# Designing a minibinder against a bacterial cupin

The target is a putative cupin superfamily protein from bacteria.

Target sequence: MNHHKSLTDVHTIEVGTGSAVVPEWDPGTASPDWEETEWRTFGTDESRAFGGAWEGRPGSLRLDDYPYDEVCVMLTGVVALVDTHGARREFRAGEAFFVPKGFSGTWETVEPSTKVFVALP

Starting binder: VDDEEEEDIEAIFALLLAIENHSGPEQAPRLARAALYAFFQIRVSAAGGGEEEEESSDEERQEEQQRYIQQMQEEYQQWKQQQQQQQ

The two are predicted to dock like this:
């Protein structure tokens, strides 16, 4: 069966567009100054994929067995991933990366940052 | 299965469009390739299963990667052209 989609089915990913989501984290997972907002443009928790824009302020978040494969494209700012062995890599505006399902370590928002993303649960 | 692949492609195209909308024209192609590389890695992990050892040559993997990226970019461009055929 072929599904014919049109422009009304095309989603624009922008900070401030879509449903604003502020993820909840278990106590001790996020640093006390952690602030983030996700604007989910398409998909739901039950979809094959969801995506949108993200904005975060400096802070850190522990990732334990991350539940998504997530492709990130940095628009502004700097973030870093630190694995459980202490290896650290920064990603800046103009860089793309992905966080694989199962990743454990720390996400650091080094500077106020924005990104666009697609996550695959 | 075709419906599932179409949903994945829609997500990829949404991200590629966002890259174009938020990046300058000189940066957007590089970011699009980087994003598609990431999607290729996800696809290989999901399709290759546990028995596909890392014995595959780096050259074969790089060729598969380039084909995937080129195919997706071509499909994206065709998709955009079709959206704009309002002539």
């Amino acid at each position: 069966m072929n599904h014919h989609k049109s422009l009304t089915d095309v989603h624009t990913i922008e900070v401030g567009t879509g449903s604003a989501v502020v993820p909840e984290w278990d106590p001790g997972t996020a640093s006390p100054d952690w602030e983030e907002t996700e604007w989910r443009t398409f998909g739901t928790d039950e979809s094959r994929a969801f995506g949108g824009a993200w904005e975060g302020r400096p802070g850190s978040l522990r990732l334990d067995d991350y539940p998504y494969d997530e492709v990130c494209v940095m628009l502004t700012g700097v973030v870093a991933l630190v694995d459980t062995h202490g290896a650290r890599r920064e990603f800046r505006a103009g860089e793309a990366f992905f966080v694989p399902k199962g990743f454990s370590g720390t996400w650091e928002t080094v500077e106020p940052s924005t990104k666009v993303f697609v996550a695959l649960p | 299965v075709d419906d599932e692949e179409e949903e994945d492609i829609e997500a990829i195209f949404a991200l590629l469009l966002a890259i174009e909308n938020h990046s300058g024209p000189e940066q957007a192609p590089r970011l699009a390739r980087a994003a598609l590389y990431a999607f290729f890695q996800i696809r290989v992990s999901a399709a290759g299963g546990g028995e596909e050892e890392e014995e595959s040559s780096d050259e074969e993997r790089q060729e598969e990667q380039q084909r995937y990226i080129q195919q997706m970019q071509e499909e994206y461009q065709q998709w955009k052209q079709q959206q704009q055929q309002q002539q």

All structures here are modeled, so take every effect on binding as a prediction rather than a measurement.

## Helix 1 and the target's basic residues

We begin with E to Q at position 10, in the binder's first helix, and computed binding goes up. E10 forms a salt bridge with the target's K5, whereas Q10 has no lasting partner. Losing a salt bridge does not by itself explain the gain, but this mutant becomes the parent sequence.

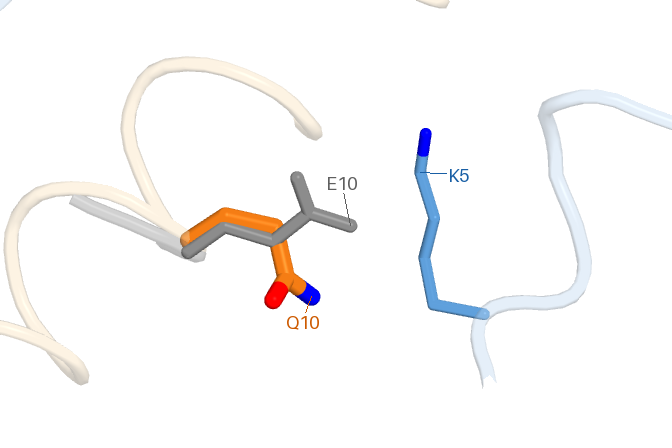
E to Q at position 10 beside the target's K5, with the old side chain gray, the new one orange and target residues blue. Only one of the repeated predictions is pictured each time, with dashes for its possible hydrogen bonds; the discussion ignores those that don't recur across predictions.

In the same helix, E to R at position 7 is predicted to impair binding severely. E7 only grazes the target's R48, and with arginine there the model cannot place the binder reliably. Repulsion between the positive charges is a plausible cause. We keep E7.

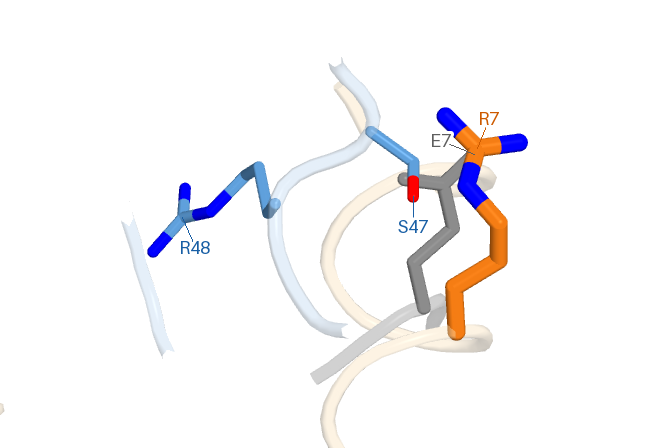
E to R at position 7, with the target's S47 and R48.

## Helix 3, the loop and helix 2

With Q to E at position 82, in helix 3, predicted binding is essentially unchanged. Neither side chain holds a contact with the target, and the parent sequence stays.

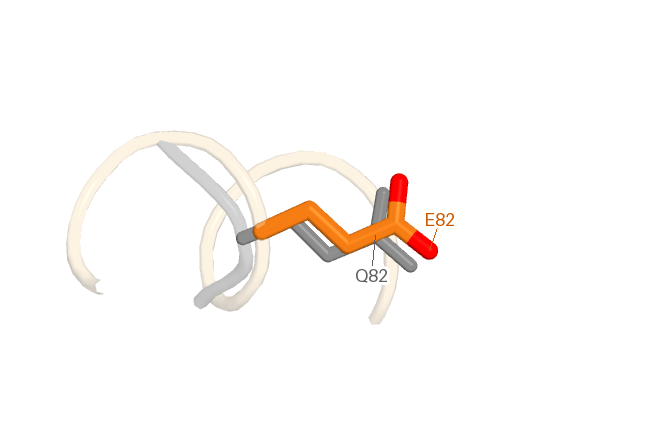
Q to E at position 82, with no target residue near enough to draw.

Now we combine S to I at position 23, L to T at position 31 and Q to E at position 82. This mutant scores above the parent sequence. In the loop after helix 1, I23 reaches the target's L75, a hydrophobic contact serine lacks. In helix 2, L31 lies against the target's V73, G94 and E95, while the smaller T31 rests on G94 and hydrogen-bonds to its backbone. The binder's L15 also gains the target's V73, although H22 and R30 lose their hydrogen bonds to the target backbone.

Since E82 makes no difference alone, the gain probably comes from position 23, position 31 or both. All three substitutions carry forward.

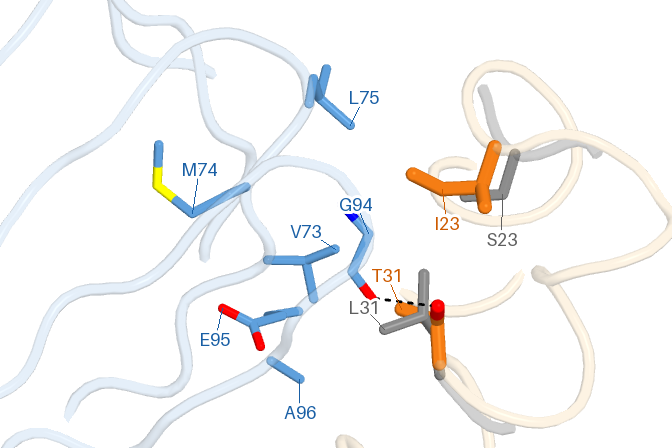
S to I at position 23 and L to T at position 31, with the target's V73, L75 and G94 among the surrounding residues.

Next come E to A at position 4, F to H at position 13 and T to R at position 31. Computed binding drops sharply, and no dependable complex emerges. Alanine cannot keep E4's salt bridge to the target's R48, and arginine may be too long for T31's place beside the target's G94. F13 has no regular target contact to lose. We cannot separate these effects, and we keep none of the substitutions.

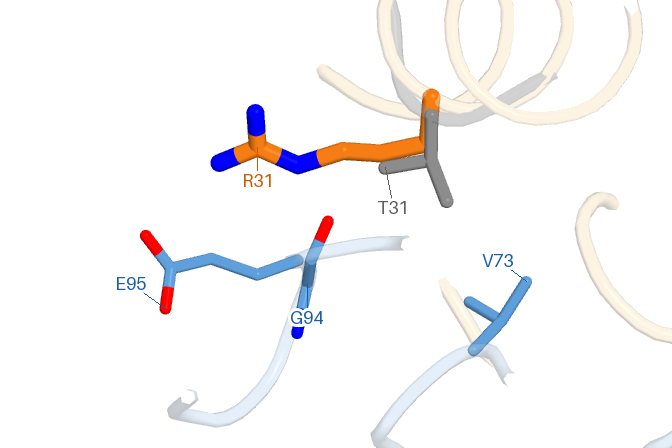
T to R at position 31, with the target's V73, G94 and E95.

## Helix 1 along R48 and F42

D to L at position 8 is predicted to improve binding. D8 forms a salt bridge with the target's R48, while L8 nestles against both R48 and L120. The binder's E4 also gives up its salt bridge and backbone hydrogen bond to R48. An arginine has a hydrocarbon stem as well as a charged tip, and nonpolar packing here seems to be worth more than charge pairing. L8 joins the parent sequence.

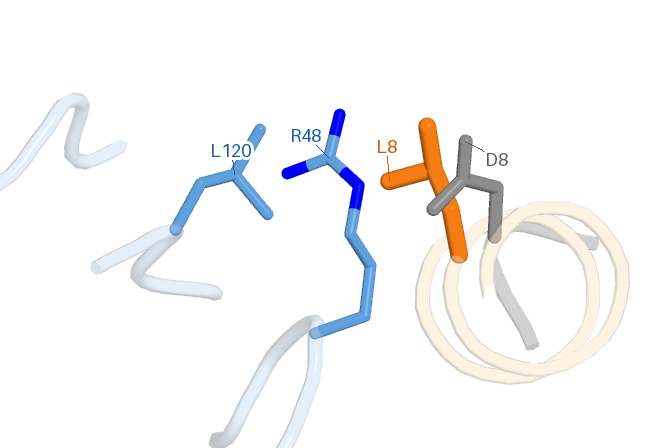
D to L at position 8, with the target's R48 and L120.

Take E to Q at position 4, A to K at position 14 and A to R at position 35 together. The mutant scores far below the parent sequence, and its placement on the target is uncertain. In the parent, E4 touches the target's R48, A14 meets its F42, and A35 in helix 2 brushes its V71, V73 and A96. Long, charged side chains may fit poorly against these nonpolar surfaces, though no single substitution can be blamed. The mutant is set aside.

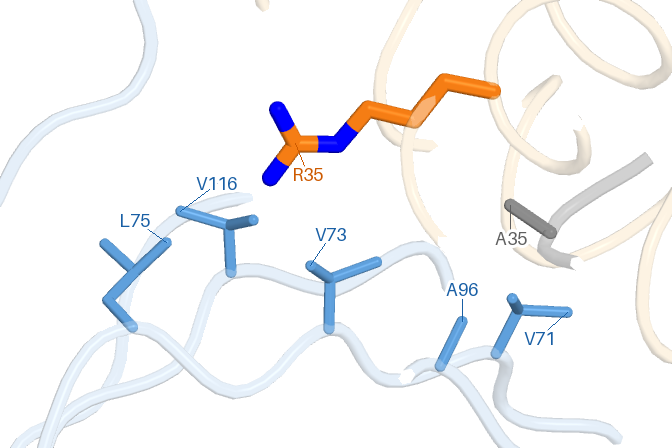
A to R at position 35, laid onto the parent's pose, with target residues including V71, V73 and A96.

A to N at position 14 leaves predicted binding about where it is. Asparagine keeps alanine's contact with the target's F42 and adds H11, hydrogen-bonding to its backbone. Meanwhile the binder's L15 loses the target's V71, which may offset the gain. A14 stays.

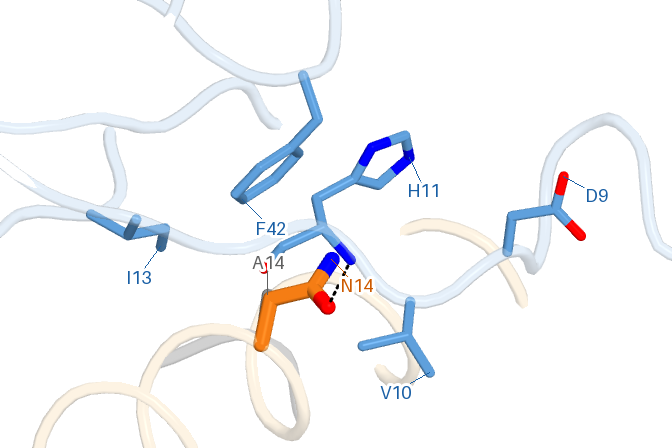
A to N at position 14, with the target's H11, F42 and neighboring residues.

## Around the target's F98

We now make H to Q at position 22, I to M at position 42 and S to R at position 45, and computed binding holds level. At the end of helix 1, Q22 keeps histidine's contacts with the target's E14 and L75 and adds a hydrogen bond to the I13 backbone. In helix 2, M42 meets the target's D69, F98 and L120, as isoleucine does, and R45 reaches F98 and P100, which serine does not. Against this, the binder's A14, L15 and A38 lose nonpolar contacts. The parent sequence stands.

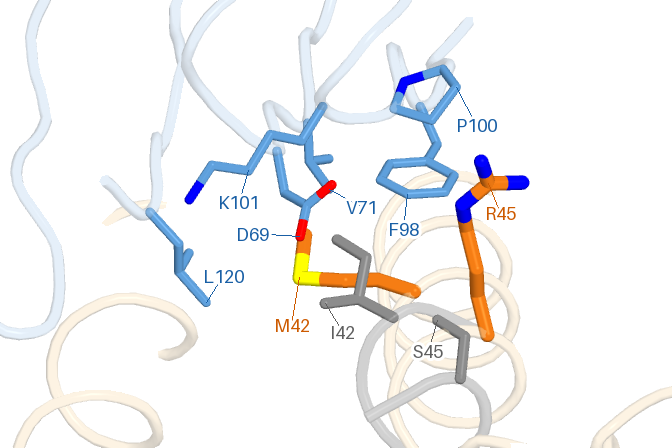
I to M at position 42 and S to R at position 45, with target residues including D69, F98, P100 and L120.

On its own, I to M at position 42 also scores alongside the parent sequence. Its partners are the same, while the binder's A38 and S45 gain contacts and A14 and L15 lose some. Either hydrophobic side chain appears to suit the site, and I42 remains.

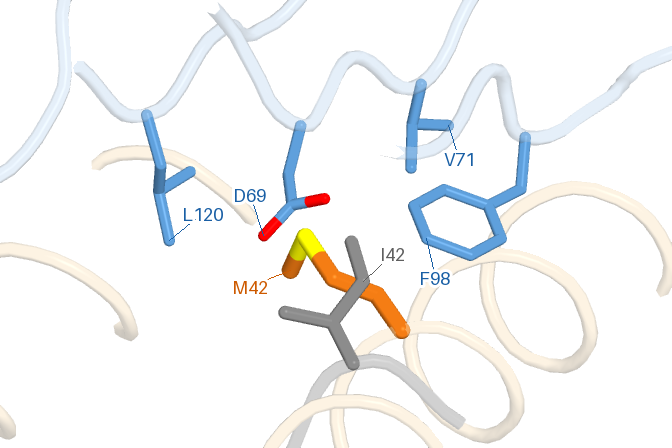
I to M at position 42, with the target's D69, V71, F98 and L120.

## The tail of helix 3 and the contacts at G94 and R48

Q to E at position 84 has no clear effect on predicted binding. Neither residue at this helix 3 position engages the target, and the loss of contact between the binder's H22 and the target's E14 seems to matter little. We retain Q84.

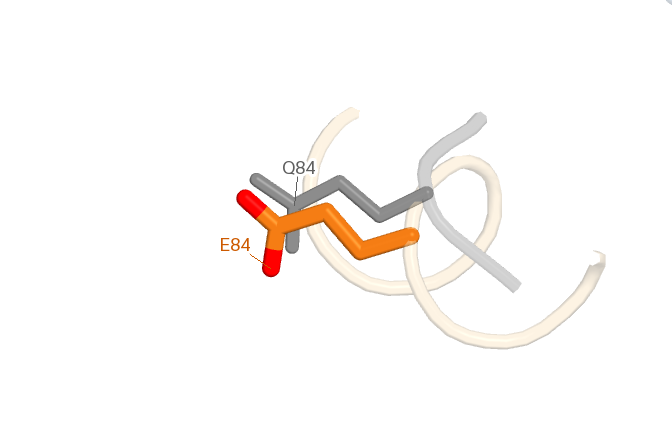
Q to E at position 84, with no target residue in drawing range.

For T to M at position 31, predicted binding is reduced. Methionine spreads over the target's G94, E95 and A96, but gives up threonine's contact with V73 and its hydrogen bond to the G94 backbone. A short side chain that can hydrogen-bond probably suits this spot better, so T31 stays.

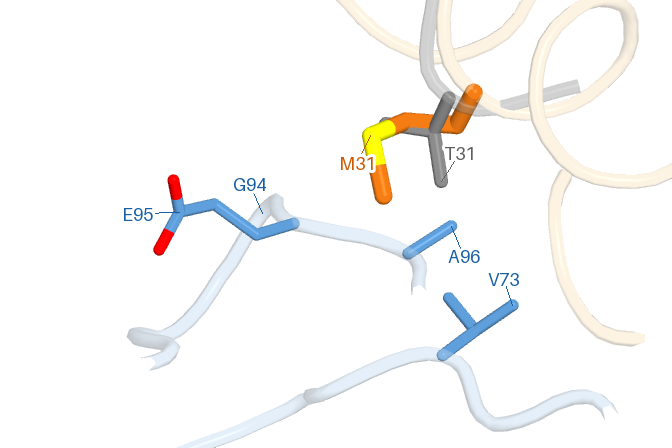
T to M at position 31, with the target's V73, G94, E95 and A96.

With L to R at position 8, computed binding goes down. R8 still touches the target's L120 but loses R48, plausibly through charge repulsion. The binder's E4 regains its salt bridge to R48, and H22 and F39 recover contacts too, yet these apparently do not make up for the leucine. We keep L8.

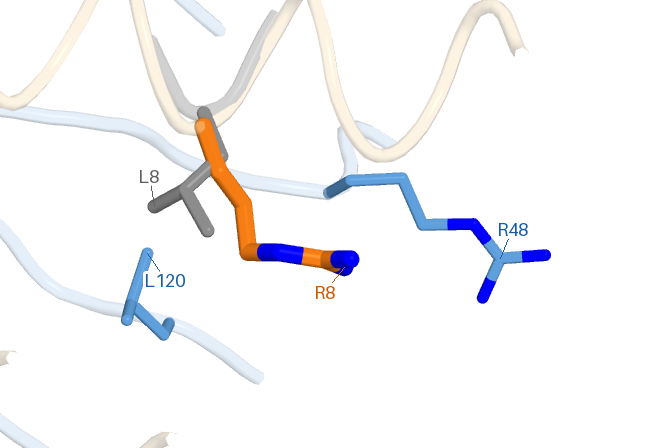
L to R at position 8, with the target's R48 and L120.

## Helix 3 near the target's N-terminus

E to D at position 82 leaves computed binding much the same. The shorter acid, like the longer one, finds no stable partner on the target, and E82 remains.

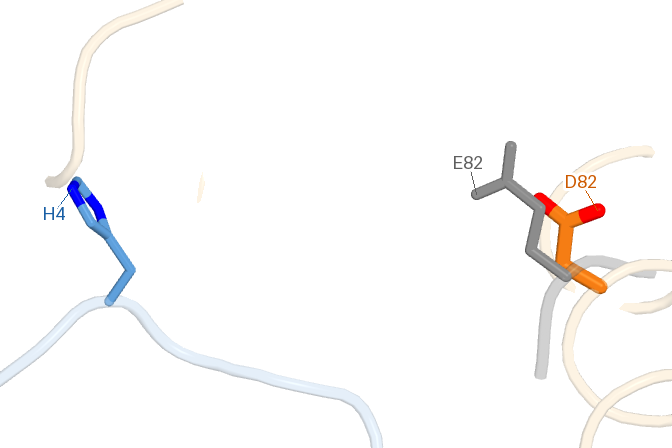
E to D at position 82, with the target's H4.

Next door, Q to L at position 83 scores about level with the parent sequence. Glutamine only skims the target's L7 and V10, whereas leucine settles against V10. The binder's L15 loses the target's V71, however, perhaps canceling any benefit. Q83 stays.

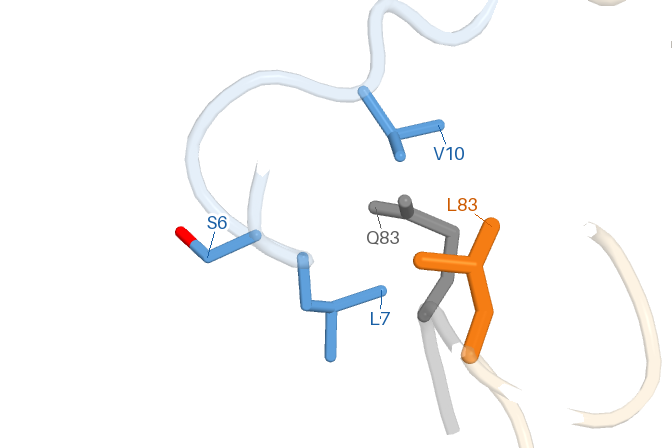
Q to L at position 83, with the target's S6, L7 and V10.

For E to L at position 82, predicted binding is again unchanged, and we keep E82. Leucine makes no persistent target contact either, which likely explains why amide, acid and hydrocarbon all fare alike here.

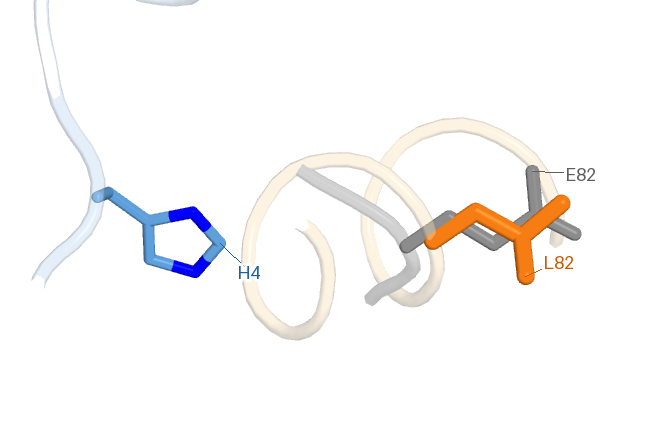
E to L at position 82, with the target's H4.

## Helix 2 against the target's strands

Combining A to N at position 14, F to A at position 39 and S to R at position 45 produces no clear shift in computed binding. N14 again hydrogen-bonds to the backbone of the target's H11. F39 covers the target's V71 and V118, while A39 scarcely reaches V71. Unlike serine, R45 meets the target's F98 and P100 and forms a salt bridge with D69, which the binder's I42 no longer touches. The new contacts may compensate for the missing ring, but the parent sequence stands.

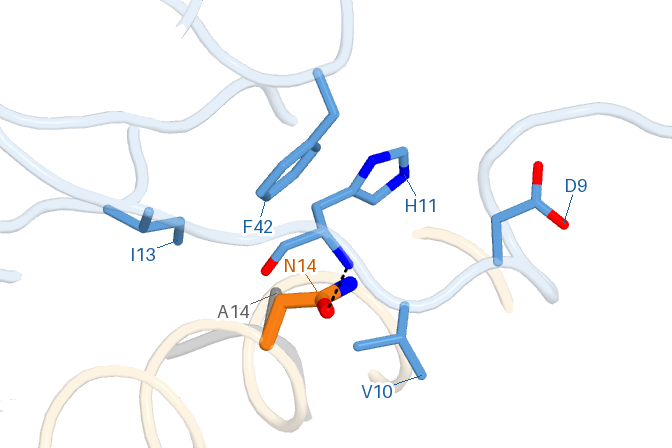
A to N at position 14, with target residues including H11 and F42.

The combination of I to P at position 9, A to G at position 34 and F to Y at position 39 is predicted to impair binding heavily, and the model finds no trustworthy arrangement. I9 makes no sustained target contact and A34 only grazes the target's A96, but proline and glycine both tend to destabilize helices. Tyrosine also brings a hydroxyl to where F39 meets the target's nonpolar V71 and V118. Any of these could contribute, and none is kept.

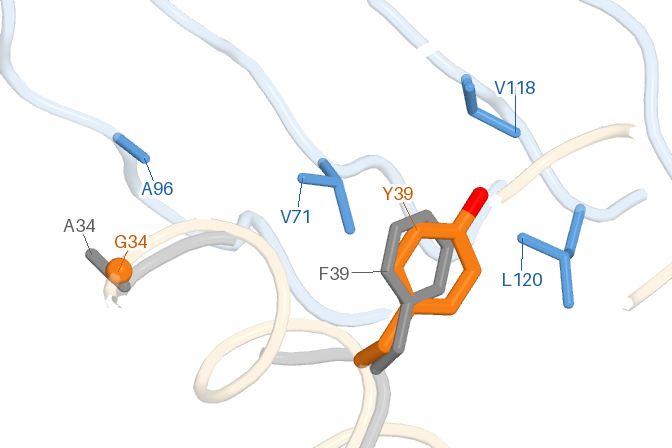
A to G at position 34 and F to Y at position 39, with the target's V71, A96, V118 and L120.

## What the target wants from a binder

The best design is the parent sequence reached with D to L at position 8, which also carries Q10, I23, T31 and E82. Its predicted binding is far better than the starting binder's, and its interface is modeled with confidence.

Final binder: VDDEEEELIQAIFALLLAIENHIGPEQAPRTARAALYAFFQIRVSAAGGGEEEEESSDEERQEEQQRYIQQMQEEYQQWKQEQQQQQ

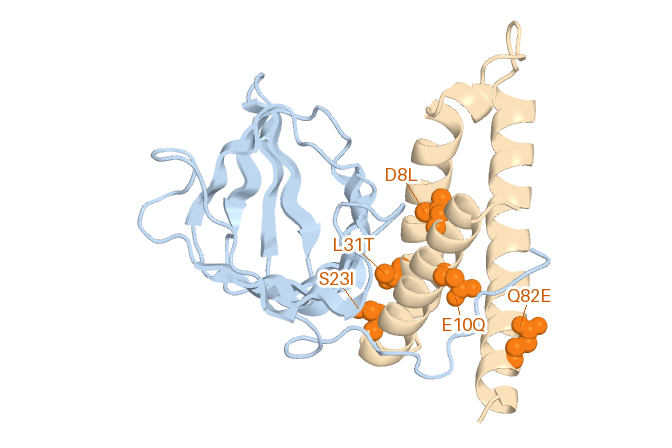
The final complex, with the target pale blue, the binder pale orange and side chains that differ from the start shown as orange spheres.

The predictions favor a mostly nonpolar face against the target's strands. The binder's A11, L15, A18 and I19 in helix 1, with A38, F39 and I42 in helix 2, cover the target's F42, V71, V73, F98, V116, V118 and L120. Position 42 accepts isoleucine or methionine, and position 14 alanine or asparagine. In helix 3, the binder's W79 rests on the target's V10, while the substitutions at positions 82 to 84 matter little.

Around that core, the models prefer leucine at binder position 8, against the target's R48 and L120, and glutamine over glutamate at position 10. They also favor I23 against the target's L75 together with T31, which hydrogen-bonds to the G94 backbone.

The predictions argue against arginine at binder positions 7 and 8, near the target's R48, and against methionine at position 31. Less certainly, because the evidence comes from combined substitutions, they warn against long, charged side chains at positions 14, 31 and 35, and against proline or glycine within the helices.